# Refining a Helical Minibinder Against Hirsutella EthD

The target was the ethyl tert-butyl ether degradation protein EthD from Hirsutella, and the sequence used may represent a single domain of it. The binding site was a mostly helical surface, with contributions from a loop and a strand.

Target sequence: MPAIVMITYARSPDLQFNHSHYYSTHMPLCNQKWAKYGFQSWDVVEMTEDSPYALMCVMRWTSMEAYQKAMQEEGAEIMADIKNFTNVRPVALKGTVKEQWSAGK

Starting binder sequence: SEYERFVRALKEKLAKRAESLSPEKREDAMELIEDMGELFEDFIEFQREKLKEEAESGKISPEEAERLLEKLVDEFGESMIRQFERYLQ

The predicted pose of the binder on its target:
Amino acid sequence: MPAIVMITYARSPDLQFNHSHYYSTHMPLCNQKWAKYGFQSWDVVEMTEDSPYALMCVMRWTSMEAYQKAMQEEGAEIMADIKNFTNVRPVALKGTVKEQWSAGK
Amino acid sequence: SEYERFVRALKEKLAKRAESLSPEKREDAMELIEDMGELFEDFIEFQREKLKEEAESGKISPEEAERLLEKLVDEFGESMIRQFERYLQ
């Protein structure tokens, strides 16, 4: 079953976040390292002001096992890069897709 | 615990390399150990719940579920330790 992994960055007055590094270095590194492990797509979402999160990355994987394999084999370099764009330890929210619908296509 | 053994193994790898690493790299490695430990816990919990459901549905016995969990945890831990060793080089 497909999996969604949401990498969340908590909103706080002390949050530092380097968007340029995130888009130009960190996310391309994820694409490069995880392409062969069932990594399907991602969206970086700027959260609305009422959210406890400032930003999140919504990742889509062929399965939870695919995500775990990718992290098992190629996760360390990705995790080591986090300090280069933010002072926050992200929280991963993970789940398996049980139902889905699309408006067409 | 499996978590404690895993984190200890990573710290041992770092300790062997510590004198060849810059102070900044050693600090970065300690932070990475924390992140890898959280990932290891998440893996264990996910697999435990999955195997528990399979045992409750009768697909496997409770004893088989425990044996499979141990095997999966060992394999995941070994792979992550090798990944950490690559990071330290």

The helical part of the site ran from target Met64 to Lys83, mixing methionines and alanines with polar and charged residues. The loop supplied Arg89, and the strand Lys94 and Thr96. The 89-residue binder met this surface with its second and third helices.

All structures and outcomes described here were predicted by computation, and none was measured. Each design was made from the current lead, the best sequence up to that point, and compared with it.

## Design 1: Phe46→Tyr

Phe46, on binder helix 2, rested against target Met64, Glu65 and Gln68. Adding a hydroxyl to its ring was predicted to boost binding, and this design became the current lead. Tyr46 kept a steady contact only with Met64, so the contacts did not explain the gain. A ring with a polar tip may have better suited this partly polar patch.

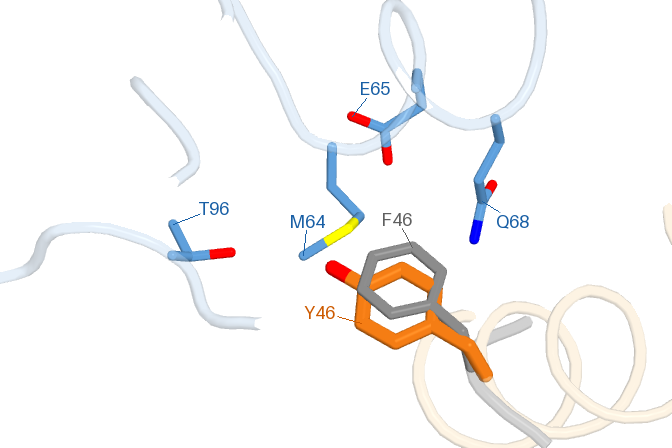
Phe46→Tyr, with the old side chain in gray, the new one in orange, and target Met64, Glu65, Gln68 and Thr96 in blue. These views use one predicted model apiece and draw its polar contacts as dashes; the description keeps to bonds found in a majority of the models.

## Design 2: Tyr46→Thr

The new tyrosine, which lay against target Met64, was exchanged for a small, branched threonine. Computed binding went down, and Tyr46 stayed. Thr46 lost Met64 and only grazed target Gln68, suggesting that a hydroxyl was of little use without the reach and surface of the ring.

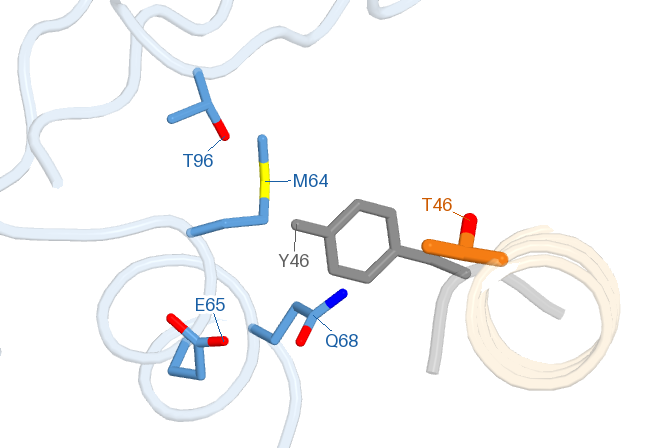
Tyr46→Thr beside target Met64, Glu65, Gln68 and Thr96.

## Design 3: Asp28→Trp

Binder Asp28, on helix 2, leaned on target Lys83. With tryptophan there, the design scored below the current lead and was set aside. Trp28 still touched Lys83, so the contacts offered no clear cause. A small acidic residue was probably a better neighbor for the lysine than a bulky, largely nonpolar ring.

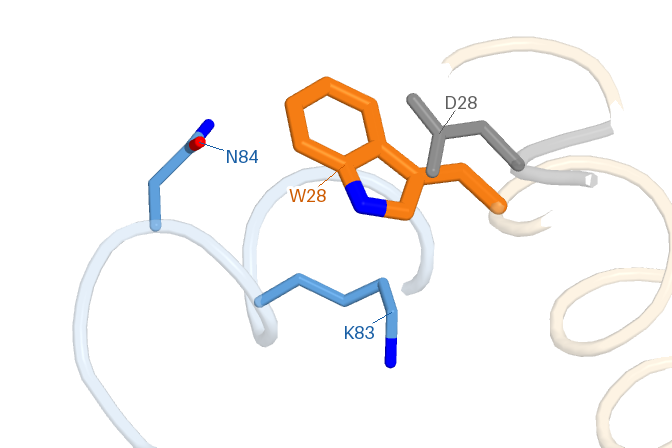
Asp28→Trp with target Lys83 and Asn84.

## Design 4: Asp35→Glu

Asp35 of binder helix 2 formed a salt bridge with target Arg89. Lengthening it by one methylene left predicted binding about the same, and the mutation was not kept. Glu35 made only glancing contact with target Met79 and Arg89, while binder Ser79 gained a hydrogen bond to target Glu73. The salt bridge at this position may have been worth little.

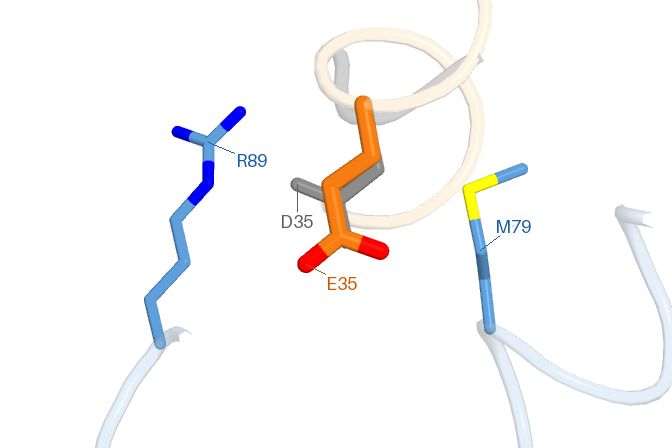
Asp35→Glu near target Met79 and Arg89.

## Design 5: Asp35→Met + Phe43→Thr

Two helix 2 residues changed together: Asp35, which paired with target Arg89, and Phe43, which contacted target Tyr67, Gln68 and Met71. The modelled interface improved greatly, and both mutations entered the current lead.

Met35 settled against target Met79 and Arg89, and binder Glu31 picked up a salt bridge to that arginine. Thr43 retained only the Gln68 contact. Methionine plausibly added nonpolar packing while a neighbor took over the charge pairing, and removing the phenyl ring may have eased crowding. Neither mutation was tested alone, so the credit could not be assigned.

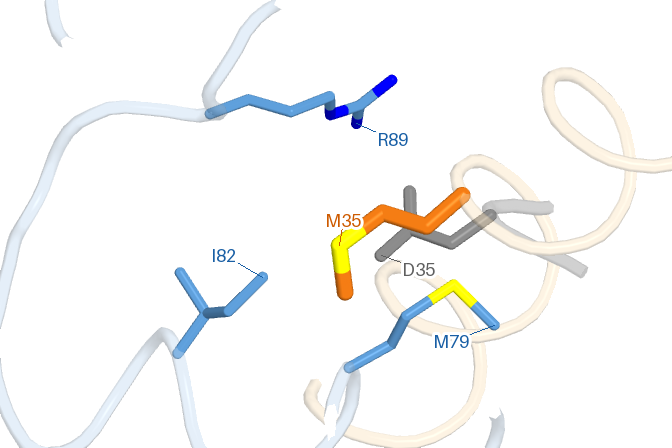
Asp35→Met with target Met79, Ile82 and Arg89.

## Design 6: Met36→Leu

Met36, on binder helix 2, touched target Ala76. The leucine variant scored about level with the current lead, which was retained. Leu36 reached both Ala76 and Met79. Binder Arg82 and Arg86 gained salt bridges to target Glu73 and Glu74, while binder Asp28, Glu34 and Asp42 lost theirs to target Lys83, Arg89 and Lys94. These shifts may have offset one another.

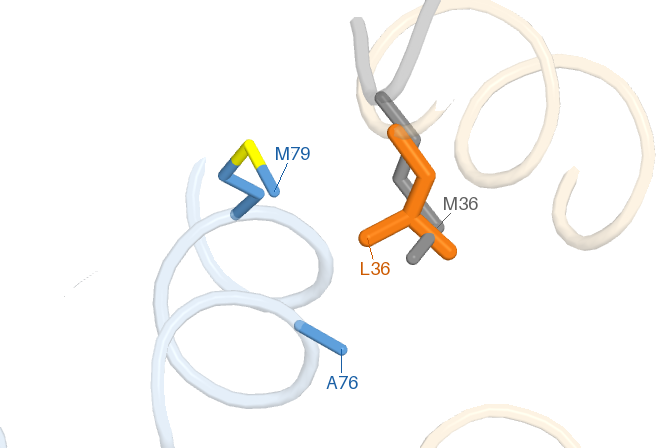
Met36→Leu beside target Ala76 and Met79.

## Design 7: Glu38→Trp + Thr43→Leu

On binder helix 2, Glu38 formed a salt bridge with target Arg89, and Thr43 sat against target Gln68. Making both more hydrophobic was predicted to diminish binding, and neither mutation was carried forward.

Trp38 and Leu43 touched the same partners, but Arg89 lost its salt bridges to binder positions 38 and 31, and binder Asp28 parted from target Lys83. New helix 3 contacts with target Gln72, Glu73 and Glu74 apparently did not compensate. This design alone could not show which mutation was responsible.

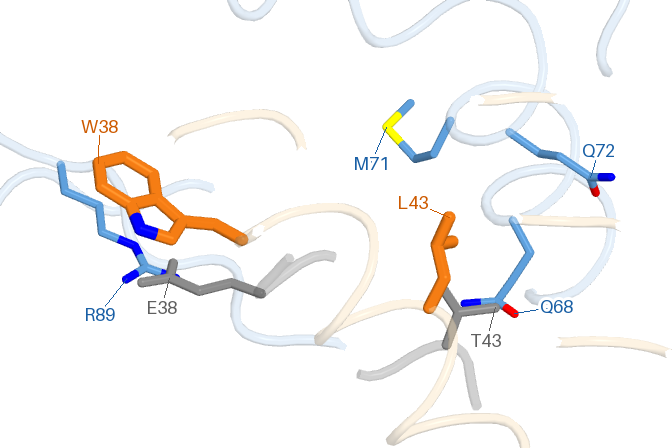
Glu38→Trp + Thr43→Leu with target Gln68, Met71, Gln72 and Arg89.

## Design 8: Glu38→Tyr

Binder Glu38, the partner of target Arg89, was next replaced on its own. The resulting design was expected to be a weaker binder, so the glutamate remained. Tyr38 lay against Arg89 without a salt bridge. Aromatic rings can interact well with arginine, but both designs with a ring here were consistent with a preference for negative charge.

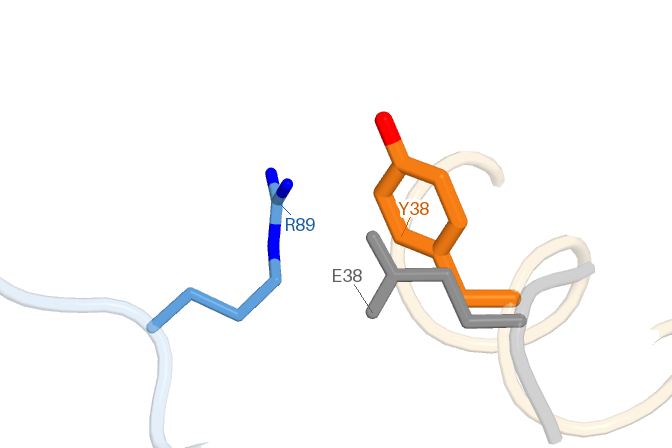
Glu38→Tyr next to target Arg89.

## Design 9: Ser79→Leu

Ser79, on binder helix 3, touched target Gln72 and hydrogen-bonded to its backbone. Computed binding hardly moved with leucine, and the current lead stood. Leu79 gave up the hydrogen bond but contacted both Gln72 and Glu73. Elsewhere, polar contacts formed with target Gln72 and Glu74, while binder Glu34 lost its salt bridge to target Arg89. The exchange appeared roughly even.

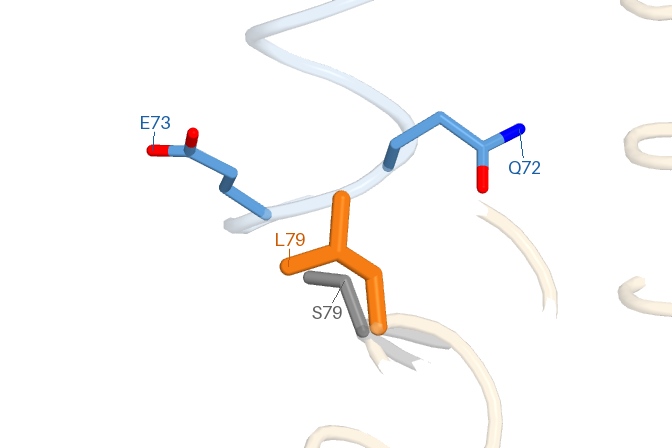
Ser79→Leu with target Gln72 and Glu73.

## Design 10: Lys50→Val

Lys50 of binder helix 2 made a salt bridge with target Glu65. Substituting valine left the modelled interface about as favorable as before, and the mutation was not adopted. Val50 had no lasting contact with the target. The ion pair probably contributed little, as is common when water competes for both charges.

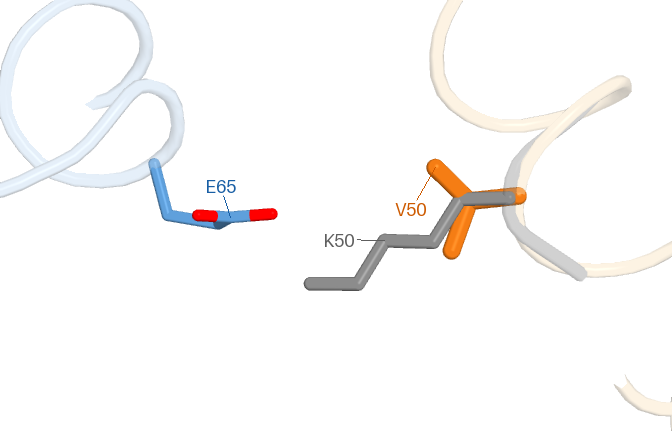
Lys50→Val and target Glu65.

## Design 11: Ser79→Tyr

Binder Ser79, hydrogen-bonded to the backbone of target Gln72, was this time changed to tyrosine. The design scored below the current lead and was dropped. Tyr79 touched Gln72 without the hydrogen bond, and binder Leu32 lost contact with target Ala80. Because leucine had given up the same bond at no net cost, the likelier cause was the larger ring shifting how the binder sat.

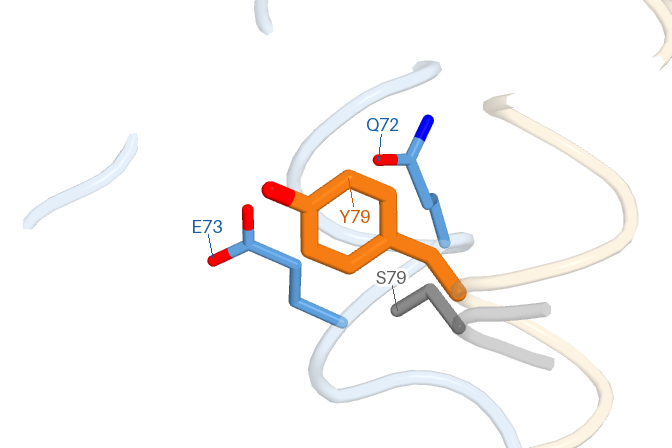
Ser79→Tyr beside target Gln72 and Glu73.

## Design 12: Leu32→Tyr

Leu32, on binder helix 2, nestled against target Met79 and Ala80. With tyrosine in its place, computed binding went down sharply, and the leucine was kept.

Tyr32 contacted target Ala76 and Met79, and binder Met35 reached target Ile82. However, binder Met36 lost target Ala76, and binder Gln83 no longer lay against target Glu73 and Glu74. Losses on both helices suggested that the ring was too large for this close-fitting nonpolar patch and pushed its neighbors away.

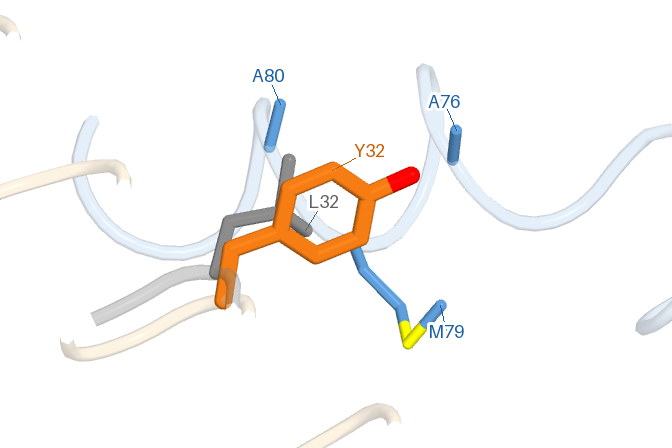
Leu32→Tyr with target Ala76, Met79 and Ala80.

## Design 13: Leu39→Val

Leu39 of binder helix 2 contacted target Met71. Shortening it to valine was predicted to boost binding, and the design became the current lead. Although smaller, Val39 touched both Met71 and Met79, and binder Asp42 gained packing against target Lys94. The compact side chain may have let the helix settle closer to the target.

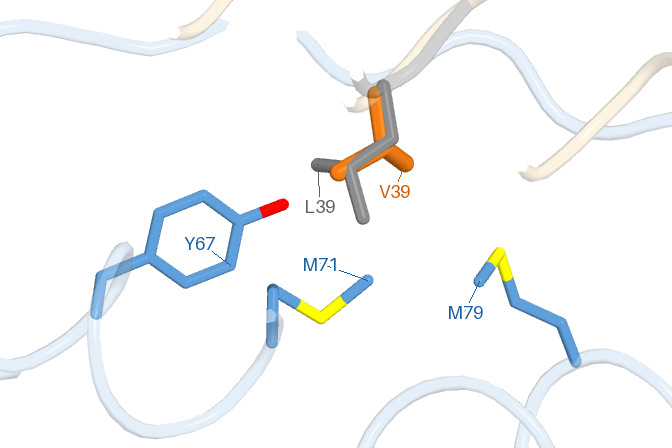
Leu39→Val among target Tyr67, Met71 and Met79.

## Design 14: Glu75→Asp

Glu75, on binder helix 3, only brushed target Gln72. The shorter acid made no appreciable difference to predicted binding and was not retained. Asp75 was just as marginal a neighbor of Gln72, suggesting that this position lay at the fringe of the interface.

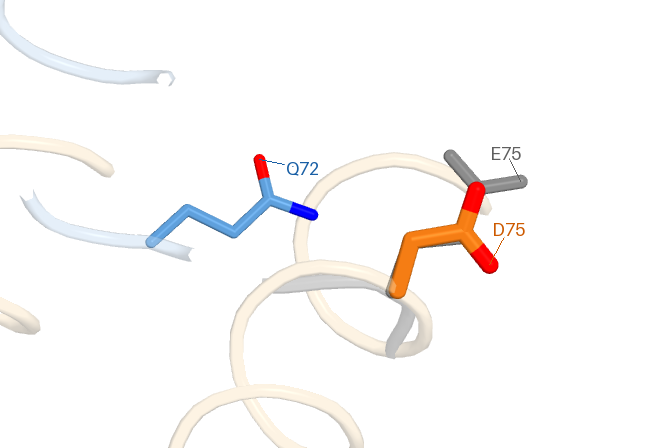
Glu75→Asp near target Gln72.

## Design 15: Tyr46→Gln + Gln83→Ser

Binder Tyr46 rested on target Met64. Gln83, on helix 3, hydrogen-bonded to the backbone of target Met71, Gln72, Gly75 and Ala76, and fitted against Glu73, Glu74 and Ala76. When both were replaced, the modelled interface deteriorated, and the current lead was unchanged.

Gln46 traded Met64 for a hydrogen bond to target Gln68. Ser83 merely skimmed the target, although binder Met80 and Arg86 made new contacts nearby. Serine was probably too short to sustain the backbone hydrogen bonds, but the loss of the ring at position 46 may also have contributed.

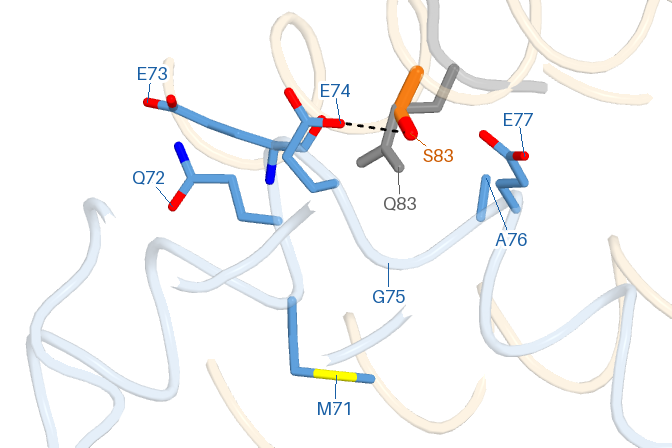
Gln83→Ser with the target segment from Met71 to Glu77.

## Design 16: Tyr46→Trp

Binder Tyr46, in contact with target Met64, was enlarged to tryptophan. The design scored about the same as the current lead, so tyrosine stayed. Trp46 kept Met64 and added target Glu65. Either ring with a polar group seemed adequate here, and the extra contact brought no evident benefit.

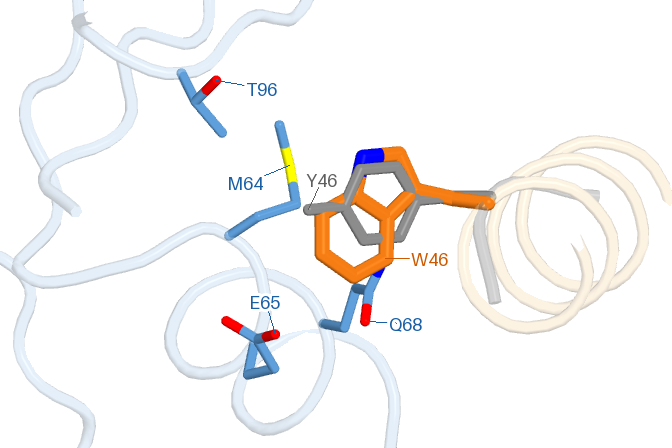
Tyr46→Trp beside target Met64, Glu65, Gln68 and Thr96.

## Design 17: Met36→Val

Binder Met36, which lay against target Ala76, was shortened to valine. Computed binding was essentially unchanged, and the mutation was not kept. Val36 only grazed target Met79. Binder Tyr46 gained contacts with target Glu65 and Gln68, and binder Met80 with target Gln72, while binder Asp28 and Glu34 lost their salt bridges. As with leucine, rearrangements elsewhere may have balanced out.

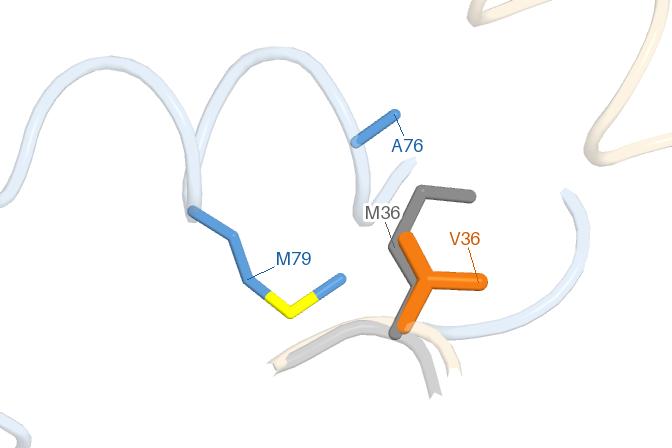
Met36→Val with target Ala76 and Met79.

## The final design

Design 13 was the best overall. It carried Asp35→Met + Leu39→Val + Phe43→Thr + Phe46→Tyr, all on helix 2, and was expected to be a far stronger binder than the starting sequence. Its interface was predicted with confidence.

Final binder sequence: SEYERFVRALKEKLAKRAESLSPEKREDAMELIEMMGEVFEDTIEYQREKLKEEAESGKISPEEAERLLEKLVDEFGESMIRQFERYLQ

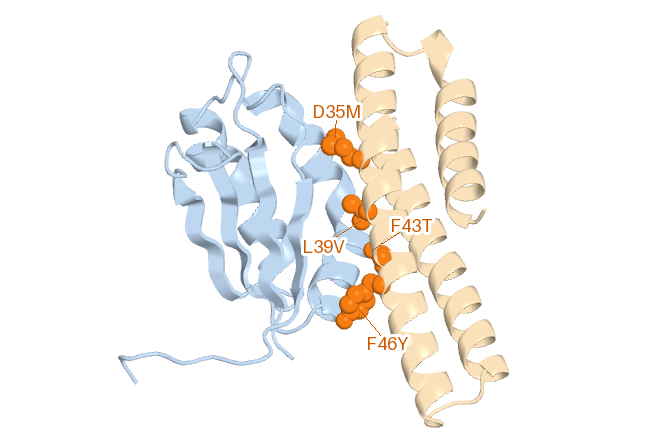
The final complex, with the target in pale blue, the binder in pale orange, and the side chains that differ from the start as orange spheres.

## What this target wants from a binder

The predictions favored moderately sized nonpolar side chains on helix 2, facing target Met71, Ala76, Met79 and Ala80. Binder Leu32, Met35 and Val39 filled this role, while position 36 accepted methionine, leucine or valine. Met35 and the small Thr43 were supported only as a pair. Against target Met64, binder position 46 did best with tyrosine or tryptophan.

Among polar contacts, the predictions favored an acid at binder position 38, opposite target Arg89, and aspartate over tryptophan at position 28, beside target Lys83. Binder Gln83 appeared to anchor helix 3 to the target backbone, though it was never changed alone. Binder Lys50 and Glu75 mattered little in the mutations tried.

The changes to avoid were large aromatic rings at binder positions 28, 38, 79 and above all 32, and a short side chain at position 46. Predicted binding seemed to depend more on matching each side chain to the space and charge around it than on adding bulk or contacts.